Designing a minibinder for an IrrE N-terminal-like domain-containing protein

The starting design is a 93-residue minibinder that sets three helices against an IrrE N-terminal-like domain-containing protein from Micrococcales.

Target sequence, possibly a single domain of the protein: MDPRQSQVQRRCTIAHEVAHIELGHTGGCTPFEEEAARRHAARRLIAMPDLLDVLCWTEELEEAADELWVDLDTLKARLDALTAGERAALCDLYERLDRGA

Starting design: SNFYSEEEMEEAYKLIDLILDFFLNGENYNDLENENELLKELGKIIFPVIDIQKGKSEEKFQRFLKALKEHLGVEEEILKELEEEYKEYKKKQ

Predicted starting complex, target first:
Amino acid sequence: MDPRQSQVQRRCTIAHEVAHIELGHTGGCTPFEEEAARRHAARRLIAMPDLLDVLCWTEELEEAADELWVDLDTLKARLDALTAGERAALCDLYERLDRGA
Amino acid sequence: SNFYSEEEMEEAYKLIDLILDFFLNGENYNDLENENELLKELGKIIFPVIDIQKGKSEEKFQRFLKALKEHLGVEEEILKELEEEYKEYKKKQ
């Protein structure tokens, strides 16, 4: 395994397990609790300004995840957890990029 | 469920973020002894977060130890140290 990928994976795993603690989860977790932990960790690891910055120059999610120092599943969880305001900001970004193309 | 103050929550989150940022810098990943020390420090920083919802603290702590072992490969010796430190932390509560 690439040492950088191992570091990124450990970072995401740690954030995920911390999310379980922050959310009060115990014992074996339900699918609902696992999804909540994934979203919580993704929001902690990926701030909206950083997400917008990386998506300014790439549409490849694996490349974006690498730049954000998260695994792909964490990036996908962040995108699934967008608020209405965050979704609007992302749509506005893509409209601007289309005009500049 | 019981939550501590927003200020206490913010301080715990800052410490967690510092640990997470450590894994961004590649230097320490080439030194497994430093990783074990960092994970032990993470464990101690987590103690107040475990207590934020005061119910079921022991269950949350044991879940956290199990995750460290099974998902992060933390050595049994470190887990024992964390368990003893958690006992000392709880005595002060």

Much of the interface follows one target helix. Binder L20, F23, L39 and L72 gather around target I14, while binder I46, V49, I50 and F64 surround target I21. Salt bridges join binder D17 to target R44 and binder E35 to target R10, and the binder's third helix meets a target loop around T26. All structures and binding outcomes here are computed predictions, not measurements.

1. Q: How does the starting design fare with E59L, F64D and A67D together? A: The candidate shows a large predicted loss. In the binder's third helix, E59 originally rests on target T26, F64 on target I21 and A67 on target E17. After the changes, the binder cannot be placed reliably. Putting aspartates beside a hydrophobic side chain and an acidic one is plausibly costly, but no single change can be blamed.

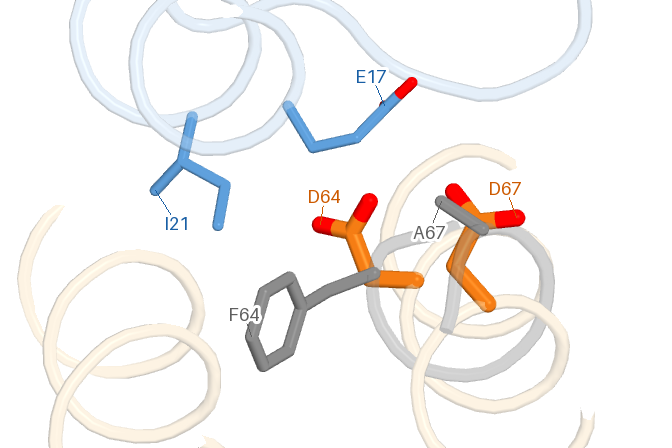
Binder F64D and A67D overlaid on the earlier pose near target E17 and I21, with old side chains gray, new ones orange and target residues blue. The close-ups each come from a single predicted structure, whose polar contacts are dashed; the discussion ignores those that don't recur across predictions.

2. Q: What does K56L do to the starting design? A: It brings a large predicted loss. The lysine sits in a binder loop and touches target T26; with leucine, the arrangement of the complex becomes uncertain. This loop position may need a flexible, polar side chain, although that contact alone hardly explains so large an effect.

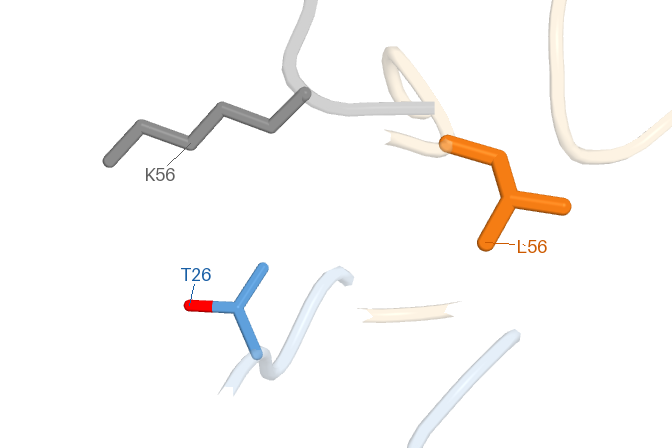
Binder K56L overlaid on the earlier pose beside target T26.

3. Q: What follows from G26P? A: A predicted loss follows, so the starting design remains the best design so far. The binder's loop glycine makes a backbone hydrogen bond to target Q7, whereas the proline candidate has no dependable placement. Proline restricts the backbone and lacks an amide hydrogen, either of which could upset this loop.

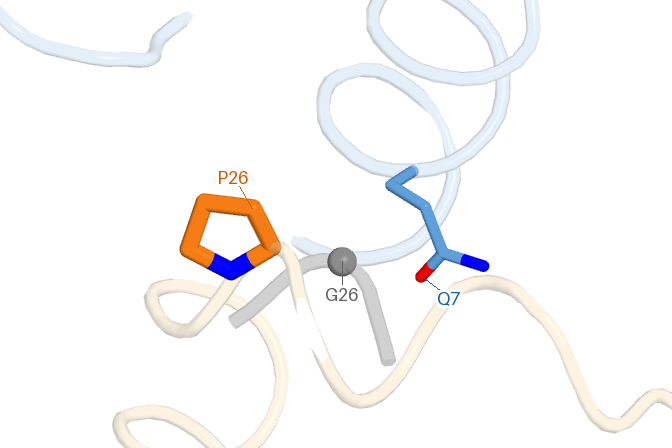
Binder G26P beside target Q7.

4. Q: How do L24T, V49I and R63H perform together? A: They give a predicted gain, and all are carried forward. In the binder's first helix, T24 keeps leucine's contacts with target R11 and W69. In the second, I49 stays on target I21 but leaves target E22. In the third, H63 lies against target H20, T26 and G27, giving up arginine's hydrogen bonds and its salt bridges to target E17 and E34. Elsewhere, binder D21 gains a salt bridge to target R11, and binder Q53 a hydrogen bond to the backbone of target I21. These may offset the lost interactions, but the credit cannot be divided among the changes.

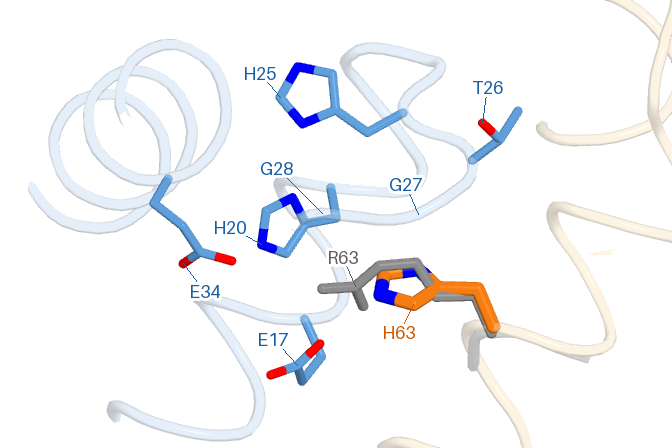
Binder R63H among target E17, H20, E34 and the stretch from H25 to G28.

5. Q: What happens when N36Q is added? A: The predicted gain is large, and this becomes the best design so far. Neither amide side chain makes a lasting target contact from this position in the binder's second helix. Binder L20, F23 and Y29 gain packing against target R11, R10 and P3, respectively, while binder D21 loses its salt bridge and binder F23 its backbone hydrogen bond to target Q7. The effect seems indirect: glutamine favors helices more than asparagine does and may steady the binder's fold.

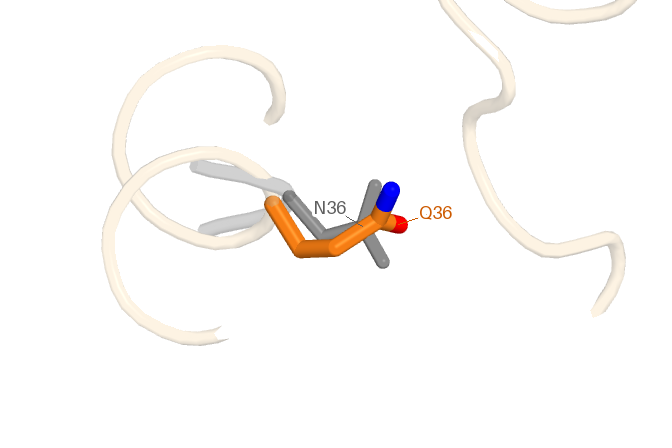
Binder N36Q, with no target residue near enough to draw.

6. Q: What is the effect of K60R? A: The result is a large predicted loss. From the binder's third helix, both side chains touch target G24 and T26. Other contacts disappear: binder I16 with target R44, binder Y29 with target P3, and the hydrogen bond from binder Q53 to target I21. The charge is unchanged, so arginine's broader tip may be shifting how the binder sits.

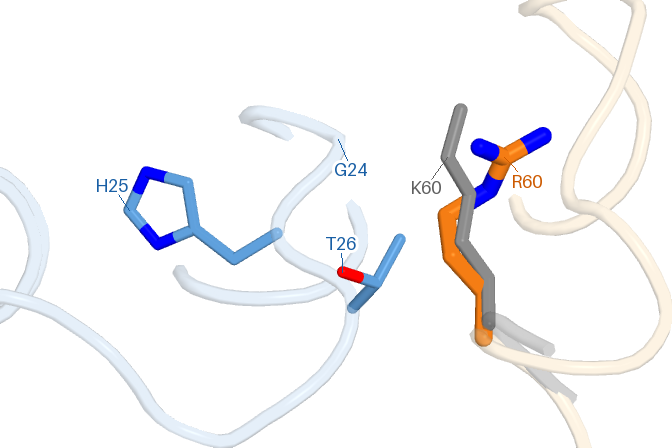
Binder K60R beside target G24, H25 and T26.

7. Q: How does L39M compare with the best design so far? A: It comes out as a predicted loss. Methionine, like leucine, reaches target I14 from the binder's second helix. Binder Y13 gains contacts with target E22 and R44, but binder I16, L42 and H63 lose their packing against target R44, V18 and H20, respectively. Leucine's compact, branched shape may suit this hydrophobic patch better than a longer, flexible chain.

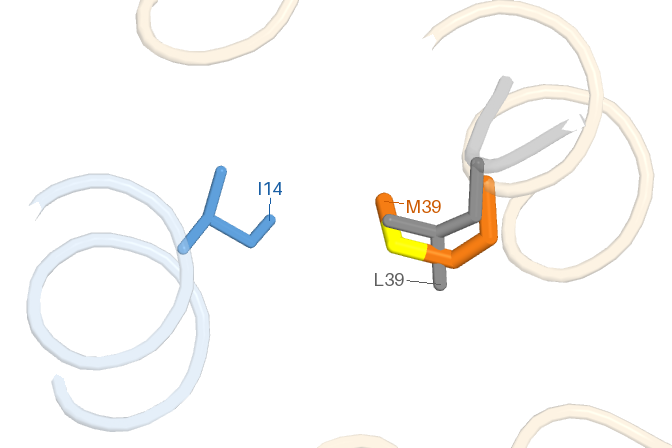
Binder L39M beside target I14.

8. Q: What comes of combining L20G, F23Y and L39P? A: The combination gives a large predicted loss. Beforehand, binder L20 nestles among target R11, I14, A15, R44 and L45, binder F23 meets target Q7, R10, R11 and I14, and binder L39 also touches that isoleucine. Afterwards, no trustworthy complex emerges. Glycine removes a central side chain, tyrosine adds a polar group and proline tends to break helices; any of these could contribute.

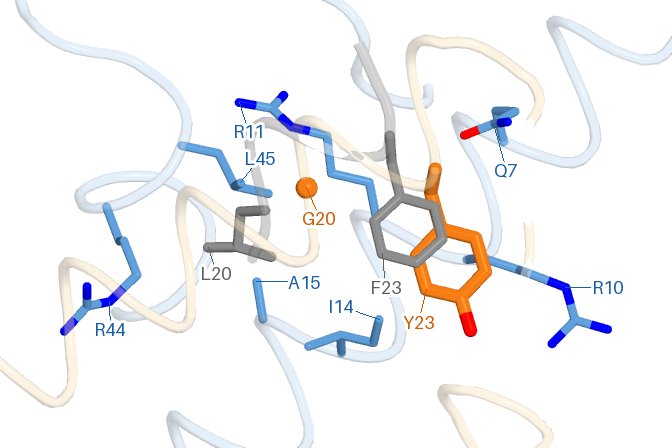
Binder L20G and F23Y overlaid on the earlier pose among target Q7, R10, R11, I14, A15, R44 and L45.

9. Q: What about L20F on its own? A: A large predicted loss results. Leucine in the binder's first helix fills the space bounded by target I14, A15, R44 and L45, and both packs against and forms a backbone hydrogen bond with target R11. With phenylalanine, the binder's position is uncertain. Hydrophobicity alone appears insufficient, and the rigid ring is probably too bulky for this site.

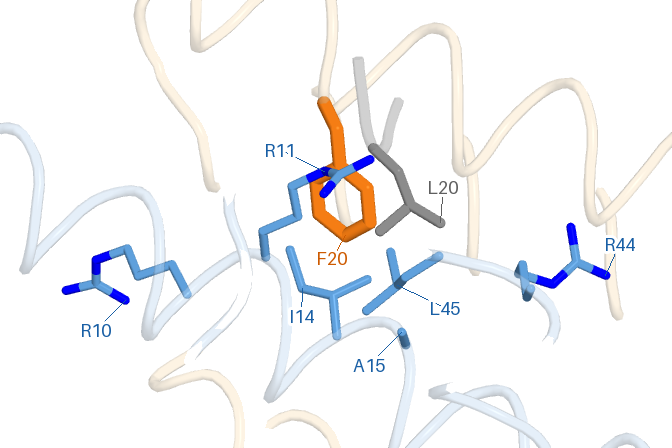
Binder L20F overlaid on the earlier pose among target R10, R11, I14, A15, R44 and L45.

10. Q: How does the design respond to Y13T? A: It makes a predicted gain, and the change is kept alongside L24T, N36Q, V49I and R63H. Tyrosine in the binder's first helix leans on target E22, whereas threonine only grazes target R44. Binder I46 also loses contact with target V18, and binder H63 with target H20. The contacts do not explain the gain, though they suggest the aromatic ring is dispensable.

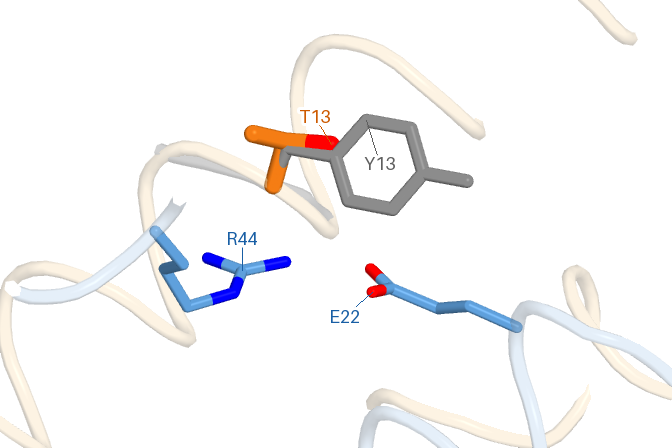
Binder Y13T near target E22 and R44.

11. Q: What does K60R do now that Y13T is present? A: Again there is a large predicted loss. Arginine retains lysine's contacts with target G24 and T26, and binder I46 and H71 gain packing against target V18 and E17, respectively. However, binder N28 loses its backbone hydrogen bond to target Q7, and binder Y29 leaves target P3 and R4. In both backgrounds, arginine seems to disturb the far end of the interface.

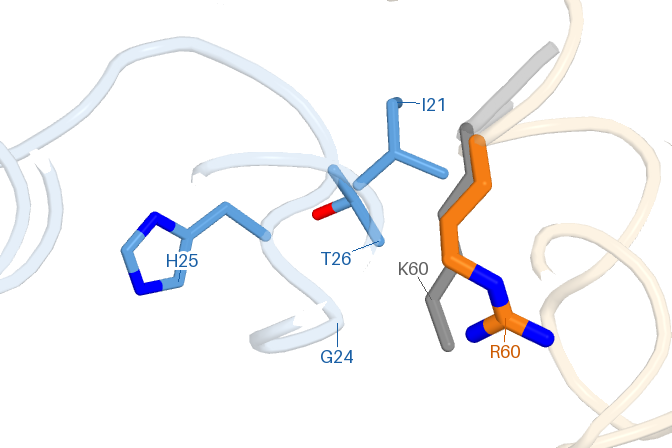
Binder K60R near target I21, G24, H25 and T26.

12. Q: Where does F22K leave the design? A: The candidate suffers a large predicted loss. Either side chain merely brushes target Q7 from the binder's first helix. Yet neighboring binder F23 loses its packing against target Q7, and binder Y29 parts from target R4 and W69. Phenylalanine may support the binder's own structure around these residues in a way that charged lysine cannot.

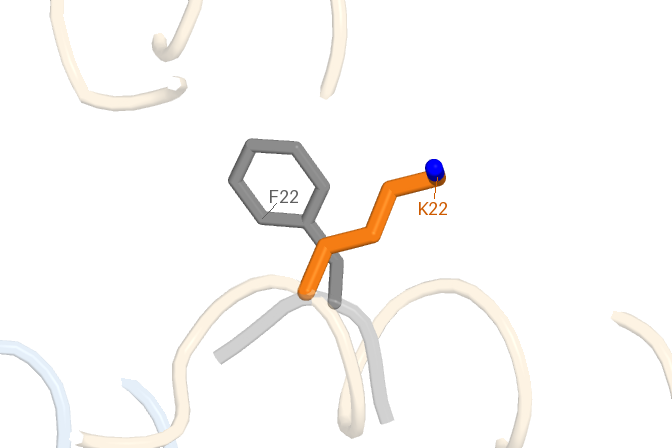
Binder F22K, with no target residue near enough to draw.

13. Q: What does reversing a charge with E59K do? A: It produces a predicted loss. Glutamate in the binder's third helix rests against target T26, while lysine scarcely reaches it. The weaker contact may matter, as may adding a positive charge near binder K56 and K60.

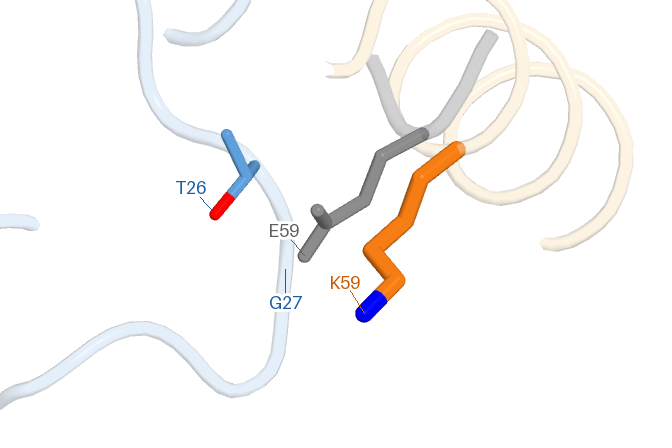
Binder E59K beside target T26 and G27.

14. Q: How does A67G fare? A: The predicted loss is large. Alanine's methyl group meets target E17 from the binder's third helix, and glycine leaves only a faint contact. Binder L20 and F23 lose packing against target R11 and R10, respectively, and binder N28 loses its hydrogen bond to target Q7. Glycine may both leave a gap and loosen the helix.

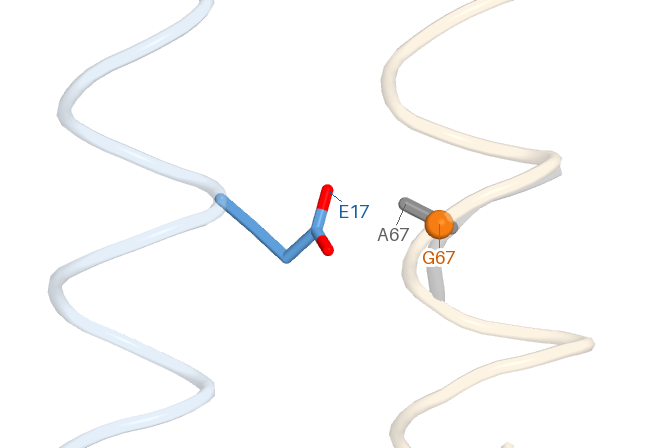
Binder A67G beside target E17.

15. Q: What is the outcome of G43A? A: This candidate registers a large predicted loss. Neither residue consistently touches the target from the binder's second helix. Even so, binder N28 loses its hydrogen bond to target Q7, and binder Y29 comes away from target P3 and R4. One possibility is that the binder's helices pack too closely here to admit a methyl group.

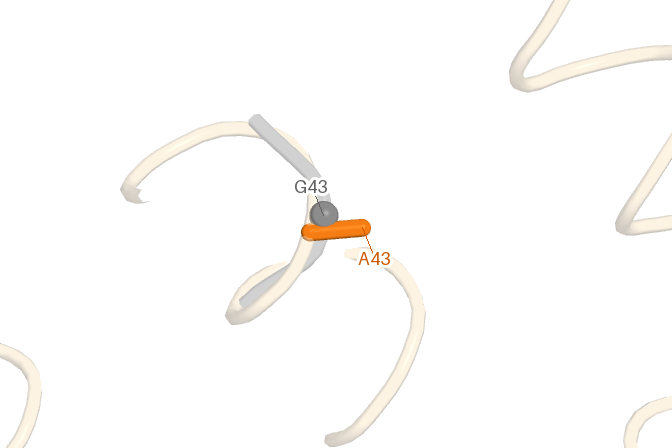
Binder G43A, with no target residue near enough to draw.

16. Q: What happens with K60A? A: There is a predicted loss, smaller than with arginine. Alanine keeps the contact with target T26 but not target G24. Binder I46 gains packing against target V18, but binder Y29 leaves target R4 and W69, and binder Q53 loses a hydrogen bond to the backbone of target E22. Lysine seems to offer a fit that neither a shorter nor a bulkier side chain matches.

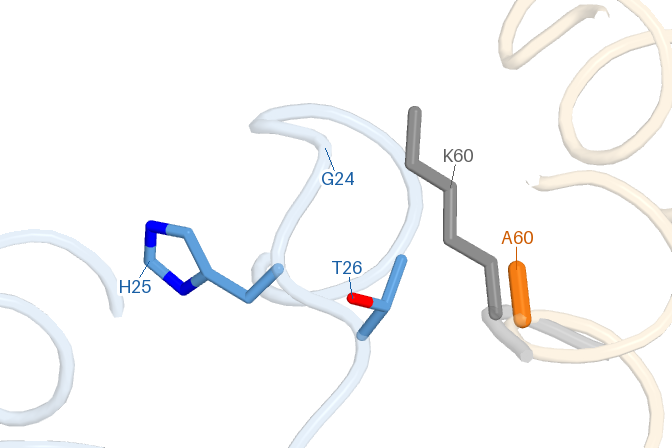
Binder K60A beside target G24, H25 and T26.

17. Q: How does I46L compare? A: It yields a predicted loss and is not kept. Isoleucine in the binder's second helix touches target I21, and leucine reaches target V18 as well. Meanwhile, binder F23 loses packing against target Q7 and R10, and binder N28 its hydrogen bond to target Q7. The different branching may add a local contact at the expense of the overall fit.

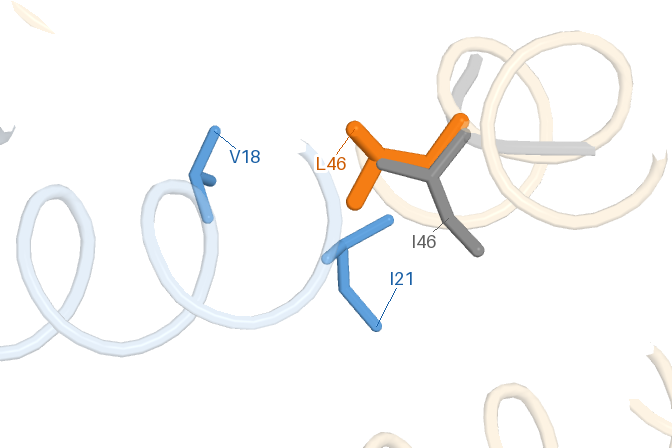
Binder I46L beside target V18 and I21.

The best design overall is candidate 10, which carries Y13T, L24T, N36Q, V49I and R63H. It shows a large predicted gain over the start, and its interface is modelled with confidence.

Final design: SNFYSEEEMEEATKLIDLILDFFTNGENYNDLENEQELLKELGKIIFPIIDIQKGKSEEKFQHFLKALKEHLGVEEEILKELEEEYKEYKKKQ

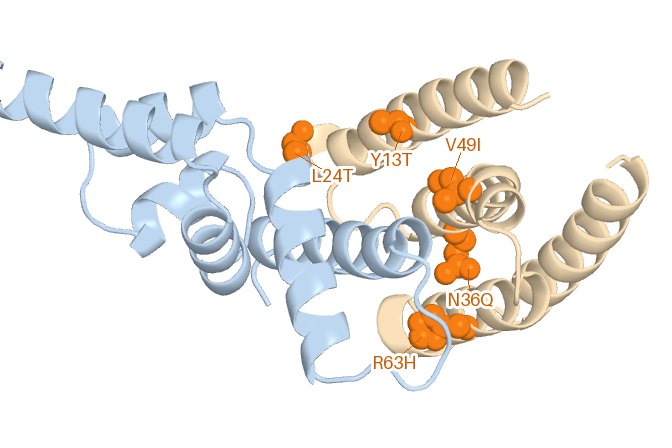
The whole final complex, with the target pale blue, the binder pale orange and side chains that differ from the start as orange spheres.

The predictions favor a binder that closely covers target I14, V18 and I21 with hydrophobic side chains. Binder L20, F23, L39 and L72 cover the first, binder I16 and L42 the second, and binder I46, I49, I50 and F64 the third. Shape matters: leucine is preferred to phenylalanine at binder position 20 and to methionine at 39, and isoleucine to leucine at 46.

Around this core, the favored design pairs acidic binder D17 and E35 with target R44 and R10, makes hydrogen bonds through binder N28 and Q53, and lays aromatic binder Y29 against target P3, R4, Q7 and W69. At the target's T26 loop, the predictions favor binder K56, E59 and K60, and against target E17, the small binder A67. They also prefer glutamine at binder position 36 and threonine at 13, despite little or no target contact. Binder T24, I49 and H63 are supported only as a group.

The predictions argue against proline at binder position 26, leucine at 56, lysine at 59, arginine or alanine at 60, and glycine at 67. They also favor keeping binder F22 and G43, which may hold the binding surface in shape while contributing almost no contact themselves.